The surface this antibody covers is a largely helical patch on an acyl carrier protein from Flavobacteriaceae, where acidic side chains lie among small and branched hydrophobic ones. The binder is an Fv, a heavy and a light variable domain paired together.

Target sequence: METEERYQKLKEIIKIYLPEDVSILEVTNESHFINELNINSANLVDIVLDVEDAFDITLENEDMDQMLTVNDALQIIQNKLDAK

Starting design: VH: EVQLVESGPGLVKPSETLSLTCTVSRFKISDFVWTWIRQPPGKGLEWIGGIYGSGSTYYSSWAKSRVTISVDTSKNQFSLKLSSVTAADTAVYYCARDYSGGGGGPSTRLLWGQGTLVTVSS VL: DIQMTQSPSSLSASVGDRVTITCQSIKSYSDFRVGWYQQKPGKAPKLLIYETDILKSGVPSRFSGSGSGTDFTLTISSLQPEDFATYYCAGKLSSSPPWTFGQGTKVEIK

The predicted pose of the binder on its target:
């Protein structure tokens, strides 16, 4: 899966859980899910579940603990796809 | 990873009480709405009832007289008790998170457990 | 309780066919929403469509939902081998906790 395709799929998932006052246009690779996008911890779990479904991968608790920014998520997704 | 897991006896005698527990991981149970759904073998899905994380319950019309749903926040679990069971209560029982309640979310979205078969037999 | 009827109860189709499944509520409700679920033997139902027409992440785009008033439809534009399953509509008022399920539609290979 190409980097841009992975990024767009992830943005579509993140968009579902953004607060009304945060625009998807403000999301960058460096965006922090909790601290900058104001995504609460329960919605972060929901993002993880949607990512597993969208990319057909399994995320471990350690992966979730390391998933602080959008770029962290992109790297974790790529690592799991490469391991398939 | 699995976020909802049903547990309890797989065999229950007629006239006794069916008792199941749903263990929830990664979500704080008090923040959301939880529900039970069952499916008799070879048949369709049947909604039983649910519970807000606050403890408020709601039931289908058939369940009101026989069902108690409760939450245990210290164990992050919610439970189902169905009294006076008969063979008609044999089914796969699912616990689920109802996305439409609690913290908001899309109506008509459920996050399902794996399901557990409960057989009512002498 | 809201009552819903799902049709057909079963259908036979070939790979590549367009398949349409319908659920109807007895009355028109302005805040009634439908989700569509796929179930294979021995598995929990899997969400395909929620809020009547929103595709769940990871679900192929050949699945779509539509509807308003009393009529709600799941469409599979080009049936694939993995789509042979039983399908359920699940409905509720967005303002009310009770759920109602359609009776199911079994999609079988012709």
């Amino acid at each position: 899966m190409e980097t841009e395709e992975r990024y767009q799929k992830l943005k579509e998932i993140i968009k579902i859980y953004l607060p009304e006052d945060v625009s998807i246009l403000e999301v960058t690779n460096e965006s922090h899910f909790i601290n900058e996008l104001n995504i609460n911890s329960a919605n972060l779990v929901d993002i993880v579940l949607d990512v597993e479904d969208a990319f057909d991968i399994t995320l471990e608790n350690e992966d979730m603990d390391q998933m602080l920014t959008v770029n962290d998520a992109l790297q974790i997704i790529q690592n799991k796809l490469d391991a398939k | 990873e699995v976020q909802l897991v049903e547990s309890g006896p797989g065999l229950v005698k007629p006239s006794e009480t069916l008792s199941l527990t749903c263990t929830v991981s990664r979500f704080k149970i008090s923040d959301f709405v939880w529900t039970w759904i069952r499916q008799p073998p070879g048949k369709g899905l049947e909604w039983i009832g649910g519970i807000y994380g606050s403890g408020s319950t709601y039931y289908s019309s058939w369940a009101k007289s026989r069902v108690t749903i409760s939450v245990d926040t210290s164990k992050n679990q919610f439970s189902l008790k169905l009294s006076s069971v008969t063979a008609a209560d044999t089914a796969v029982y699912y616990c689920a998170r109802d996305y439409s309640g609690g913290g908001g979310g899309p109506s008509t979205r459920l996050l399902w457990g794996q399901g557990t078969l409960v057989t009512v037999s002498s | 309780d809201i009552q819903m009827t799902q049709s057909p109860s079963s259908l036979s189709a070939s790979v590549g066919d367009r398949v349409t499944i319908t659920c109807q509520s007895i009355k028109s409700y302005s805040d009634f929403r439908v989700g569509w679920y796929q179930q294979k033997p021995g598995k929990a139902p899997k969400l395909l469509i929620y809020e009547t027409d929103i595709l769940k992440s990871g679900v192929p785009s050949r699945f779509s939902g539509s509807g308003s008033g009393t009529d709600f439809t799941l469409t599979i534009s080009s049936l694939q081998p993995e789509d042979f399953a039983t399908y359920y509509c699940a409905g509720k008022l967005s303002s009310s906790p009770p759920w109602t399920f359609g009776q199911g539609t079994k999609v079988e290979i012709k």

Every structure and every effect on binding below is a computed estimate, perhaps a sensible one, but never a measurement. Binder residues carry H: for the heavy chain or L: for the light, and target residues have no prefix. Numbering runs sequentially along each chain and follows no antibody scheme.

At the start, H:R97, H:R109 and L:K56 form salt bridges with D46, D50, and both D50 and D53, respectively. H:F27 and H:F32 rest against A42, H:R26 lies on V45 and M64, and H:Y99 meets D46. Each variant is built on the working design, the best so far, and compared with it.

What happens with H:D98P+L:Y50W?

Prediction: The variant ranks better and becomes the working design. The framework residue L:Y50 only grazes I16, whereas the broader tryptophan ring packs against it. Position H:98, in CDR-H3, has no steady target contact before or after, though proline may stiffen the loop. The pose also shifts. H:R26 leaves V45 and N61 for a salt bridge with E52 and a hydrogen bond to the L59 backbone, and H:F27 replaces H:Q3 on L49. Neither mutation can be credited alone.

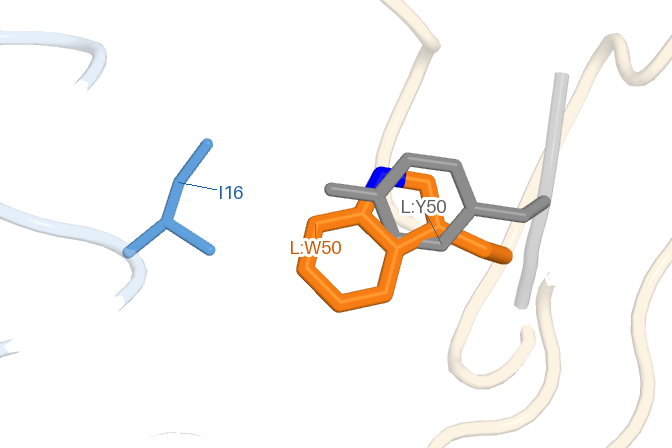
L:Y50W beside target I16, with the old side chain gray, the new one orange and target residues blue. In every panel, a dashed line is a polar contact in that particular model; the discussion ignores those that don't recur across predictions.

How does H:S100A fare in CDR-H3?

Prediction: It ranks worse. The serine hydroxyl hydrogen-bonds to N43 and D46, while alanine keeps only the backbone bond to D46. Since little but the hydroxyl changes, those polar contacts probably matter.

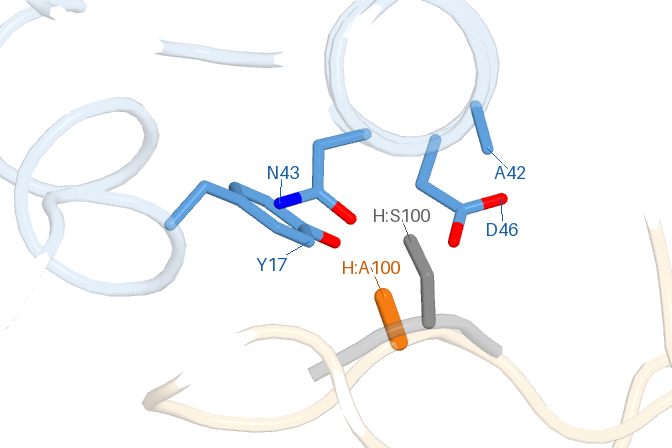
H:S100A with target Y17, A42, N43 and D46.

What comes of H:R97N+L:K56G?

Prediction: This pair ranks far worse, and no reliable pose emerges. H:R97 in CDR-H3 pairs with D46, and L:K56 in CDR-L2 with D53. Neither asparagine nor glycine has the charge or reach to do the same, which likely hurts on so acidic a surface, although the two losses cannot be separated.

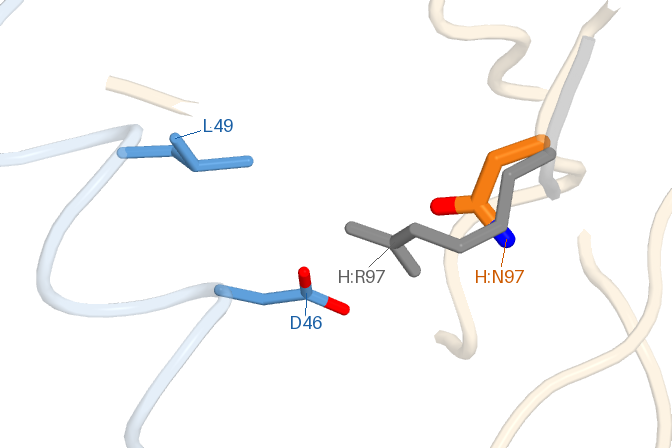
H:R97N overlaid on the working design's pose, with target D46 and L49.

Where does H:G101Q+L:T52D land?

Prediction: It ranks better, and both mutations are carried forward. H:G101 in CDR-H3 just brushes N43, and glutamine extends that light touch to I16 and Y17. Next door, H:G102 gains a backbone-to-backbone hydrogen bond with I16, so the loop may be better seated. Position L:52 in CDR-L2 makes no steady contact as either residue, and its share is unknown.

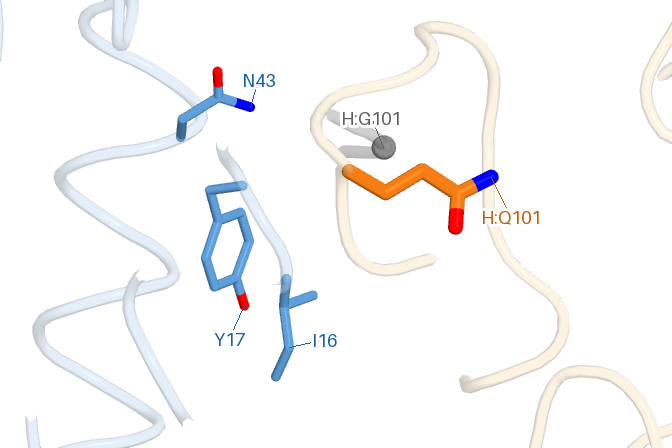
H:G101Q with target I16, Y17 and N43.

And H:Y99S+L:S57Q?

Prediction: The result ranks far worse. The ring of H:Y99 in CDR-H3 lies against D46 and L49, but serine scarcely reaches D46 and loses L49. In CDR-L2, glutamine packs on A54, where L:S57 only skims D53 and A54. Losing the ring is a plausible cause, but the glutamine may contribute too.

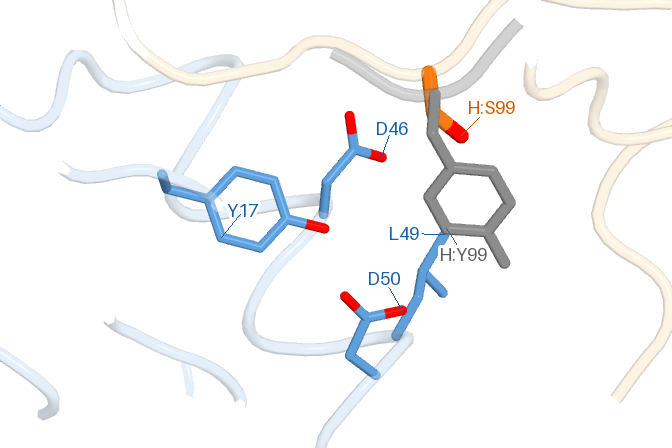
H:Y99S with target Y17, D46, L49 and D50.

What does H:R26Y+H:S100K do?

Prediction: It ranks far worse, with no trustworthy placement on the target. Tyrosine cannot reproduce the salt bridge from H:R26, in CDR-H1, to E52. Lysine might seem a good partner for D46, yet it puts a long chain where a short hydroxyl bonds to N43 and D46. Either change could be responsible.

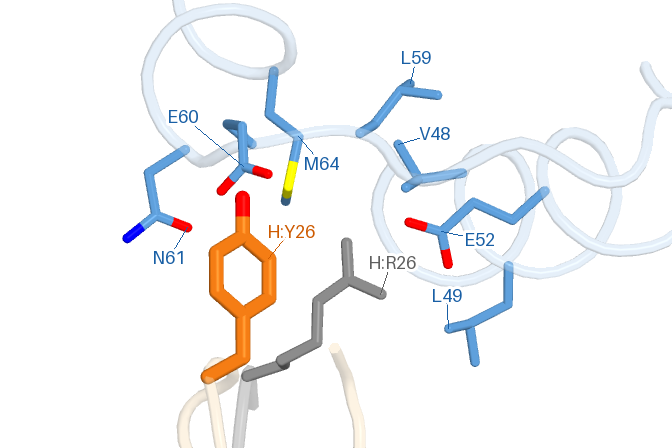
H:R26Y superimposed on the working design's pose, with target V48, L49, E52, L59 and M64.

How do two leucines, H:F27L+H:R109L, compare?

Prediction: They rank far worse and leave the pose uncertain. H:F27 in CDR-H1 covers V45 and L49, and leucine offers a smaller hydrophobic surface. H:R109 in CDR-H3 hydrogen-bonds to Y17 and pairs with D50, neither of which a leucine side chain can do. That looks like the larger chemical loss, though this variant does not isolate it.

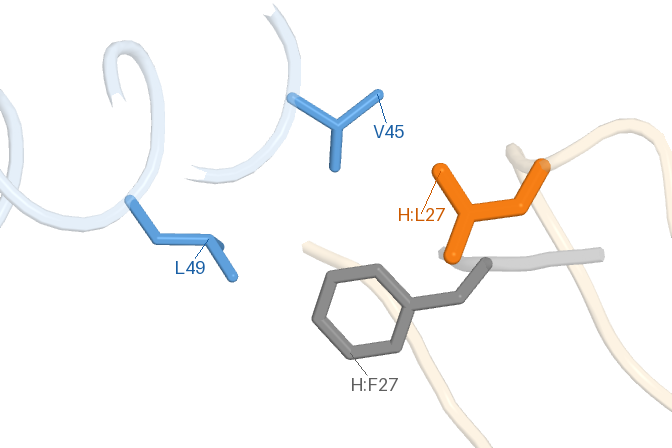
H:F27L with target V45 and L49.

What about H:R26K+L:S57T?

Prediction: Conservative as both mutations are, the variant ranks far worse. Lysine keeps the arginine's links to E52 and the L59 backbone and adds packing on M64. Threonine touches D53 and A54 as faintly as serine does. The contacts do not explain the drop.

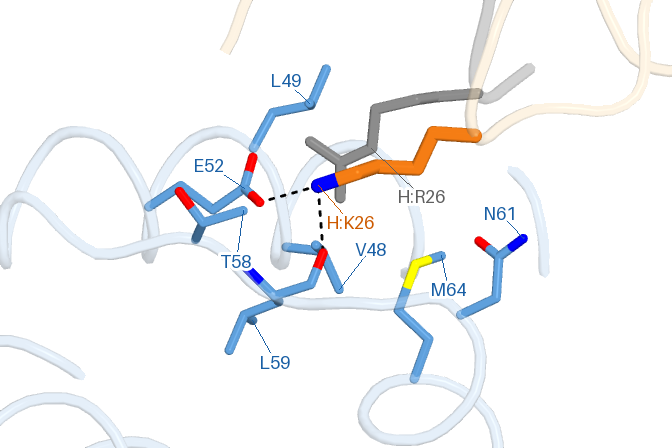
H:R26K with target V48, L49, E52, L59 and M64.

What follows from H:R97S+H:Y99S?

Prediction: The design ranks far worse and has no dependable pose. Both original residues meet D46, one through charge and the other through a ring that also covers L49. Two short serines presumably leave this central stretch of helix without enough to hold it.

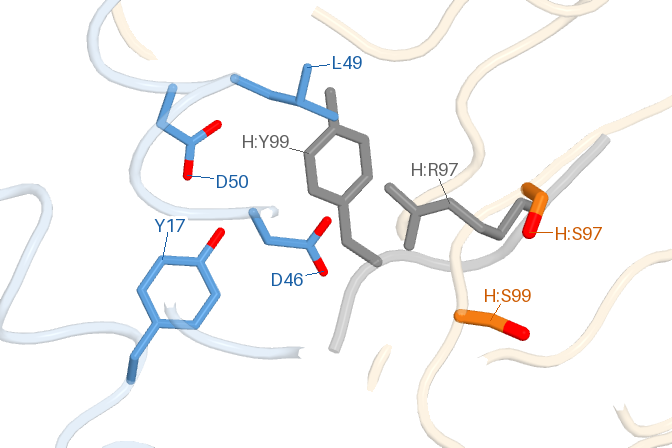
H:R97S+H:Y99S laid onto the working design's pose, with target Y17, D46, L49 and D50.

How does the target respond to H:F32H+H:Y99H?

Prediction: This variant ranks far worse, and its position on the target is unresolved. H:F32 in CDR-H1 sits on A42 and V45, and H:Y99 on D46 and L49. Histidine keeps a ring at each site, but a smaller, more polar one, which probably suits those hydrocarbon side chains less well.

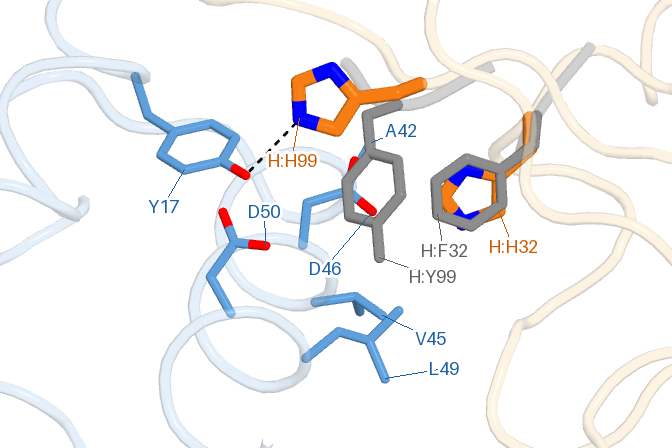
H:F32H+H:Y99H with target Y17, A42, V45, D46, L49 and D50.

Where does H:F32L+H:R109N stand?

Prediction: It too ranks far worse, without a convincing pose. Leucine stays hydrophobic but lacks the flat face that H:F32 presents to A42 and V45. Asparagine can form hydrogen bonds, but it is neutral and probably too short to span Y17 and D50 as H:R109 does. The blame cannot be divided.

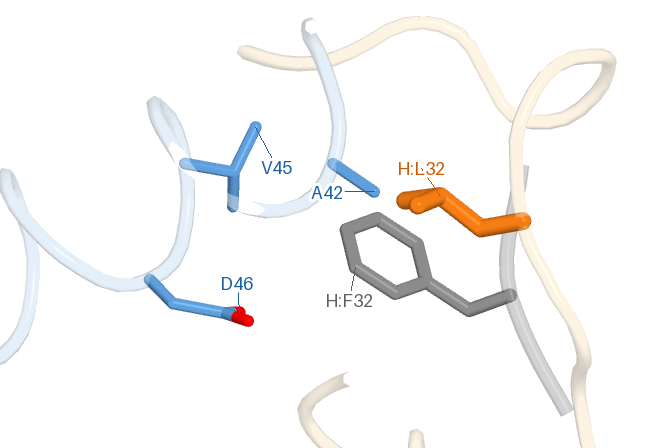
H:F32L with target A42, V45 and D46.

What is the effect of H:F32M+H:S100I?

Prediction: The ranking is far worse, and no pose can be trusted. Flexible methionine replaces the rigid ring over A42 and V45, while isoleucine removes the hydroxyl serving N43 and D46 and adds bulk. Alanine has already suggested a cost for losing that hydroxyl, so H:F32M need not explain the whole fall.

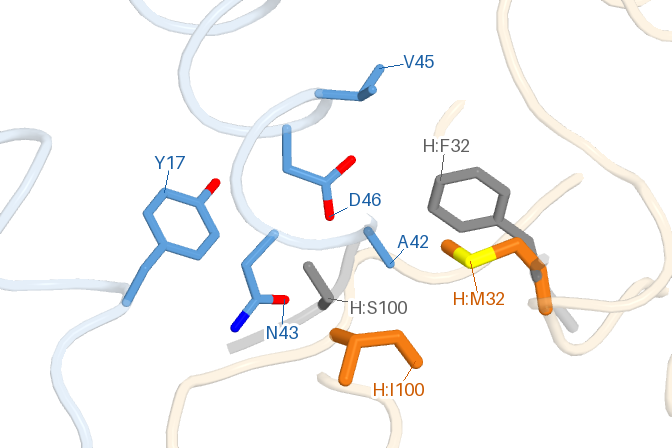
H:F32M+H:S100I with target Y17, A42, N43, V45 and D46.

What does L:S57V do on its own?

Prediction: It ranks worse. Valine packs against A54, where serine makes only glancing contact with D53 and A54, so more contact brings no reward here. Glutamine and threonine at this position also appear in poorer variants. The site may prefer a small side chain, though the contacts do not show why.

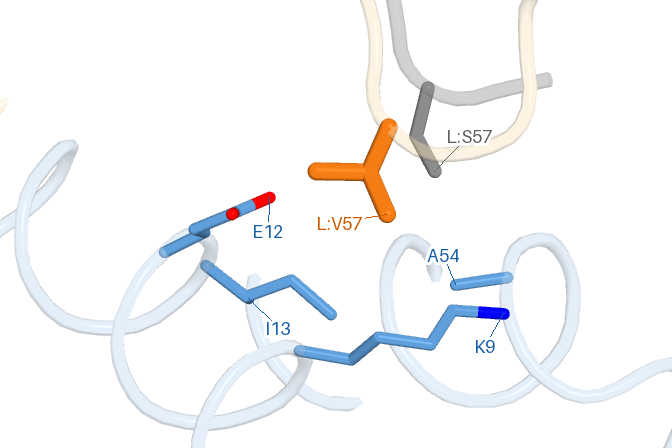
L:S57V with target K9, E12, I13 and A54.

And H:R109M on its own?

Prediction: It ranks far worse, and the model cannot place the binder with confidence. Methionine keeps much of the arginine's length but lacks the charged tip that bonds to Y17 and D50. This single mutation shows that replacing H:R109 can be enough for a large drop. Together with the leucine and asparagine variants, it suggests that neither length nor polarity alone will do.

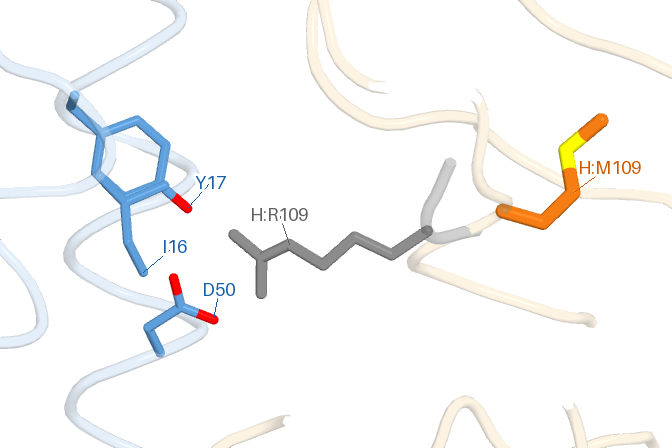
H:R109M placed on the working design's pose, with target I16, Y17 and D50.

How does H:R26K+H:F27Q turn out?

Prediction: The pair ranks far worse. Lysine again preserves the bonds to E52 and L59, while glutamine holds V45 but lets go of L49. H:Q3 moves onto L49, H:Y99 comes off it, and the H:G102 bond to I16 disappears. These wider losses may explain the result. Still, both variants containing H:R26K fall steeply, so lysine is a doubtful substitute for arginine.

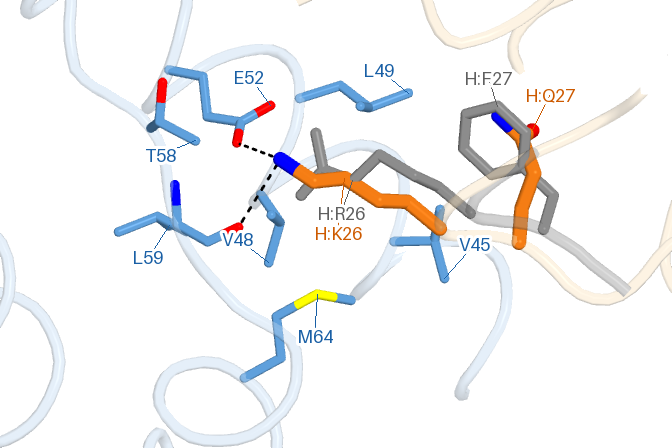
H:R26K+H:F27Q with target V45, V48, L49, E52, L59 and M64.

What happens with H:W34Y in CDR-H1?

Prediction: It ranks better and is kept. Neither ring makes steady contact with the target, so the effect is probably indirect, with the smaller one letting nearby residues resettle. H:F32 gains packing on D46, and H:Q3 takes over L49 from H:F27. Evidently a design can improve without H:F27 touching L49.

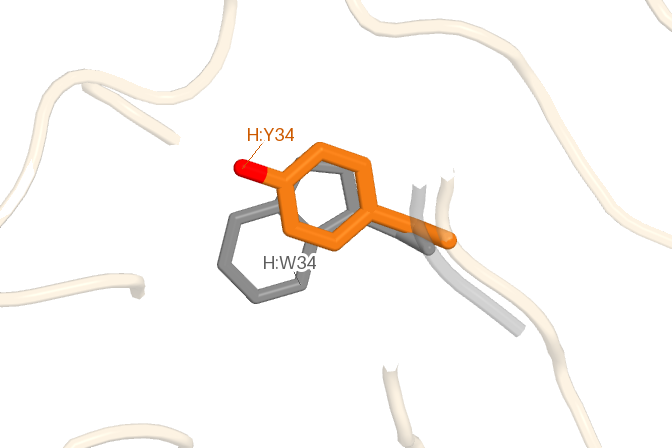
H:W34Y, with no target residue close enough to be drawn.

The best design overall therefore carries H:W34Y+H:D98P+H:G101Q+L:Y50W+L:T52D. It ranks far better than the start and has a confidently predicted interface, though whether it really binds is unknown.

Final design: VH: EVQLVESGPGLVKPSETLSLTCTVSRFKISDFVYTWIRQPPGKGLEWIGGIYGSGSTYYSSWAKSRVTISVDTSKNQFSLKLSSVTAADTAVYYCARPYSQGGGGPSTRLLWGQGTLVTVSS VL: DIQMTQSPSSLSASVGDRVTITCQSIKSYSDFRVGWYQQKPGKAPKLLIWEDDILKSGVPSRFSGSGSGTDFTLTISSLQPEDFATYYCAGKLSSSPPWTFGQGTKVEIK

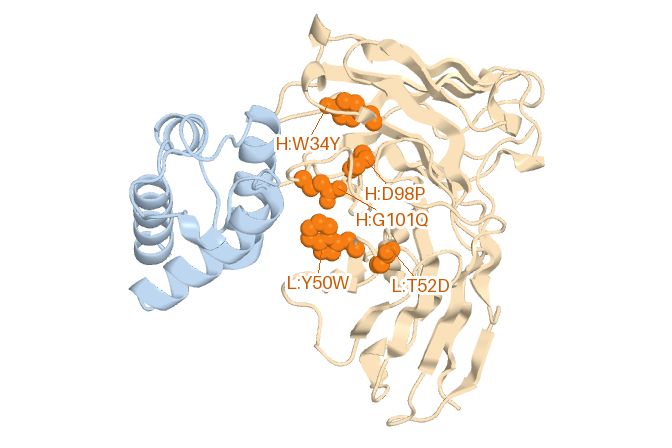
The whole final complex, with the target pale blue, the binder pale orange and the side chains that differ from the start as orange spheres.

The predictions favor a binder that meets this target's acids with long, positively charged side chains: H:R109 at D50 and Y17, H:R97 at D46, H:R26 at E52 and the L59 backbone, and L:K56 at D53. H:R109 has the firmest support, since the others change only in pairs. A small hydroxyl at H:S100 is also favored, bonding to N43 and D46.

Around these polar links, the modelled interface favors aromatic rings, with H:F27 on V45, H:F32 on A42, V45 and D46, and H:Y99 on D46 and L49. At I16, it favors the ring of L:W50 and a backbone hydrogen bond from H:G102. These preferences also rest on combined mutations.

The predictions argue against neutralizing the charges, swapping the contact rings for smaller or more polar groups, removing the H:S100 hydroxyl, enlarging L:S57, or assuming that lysine can stand in for H:R26. The gains they show come from leaving those contact residues in place and adjusting positions that touch the target lightly or not at all.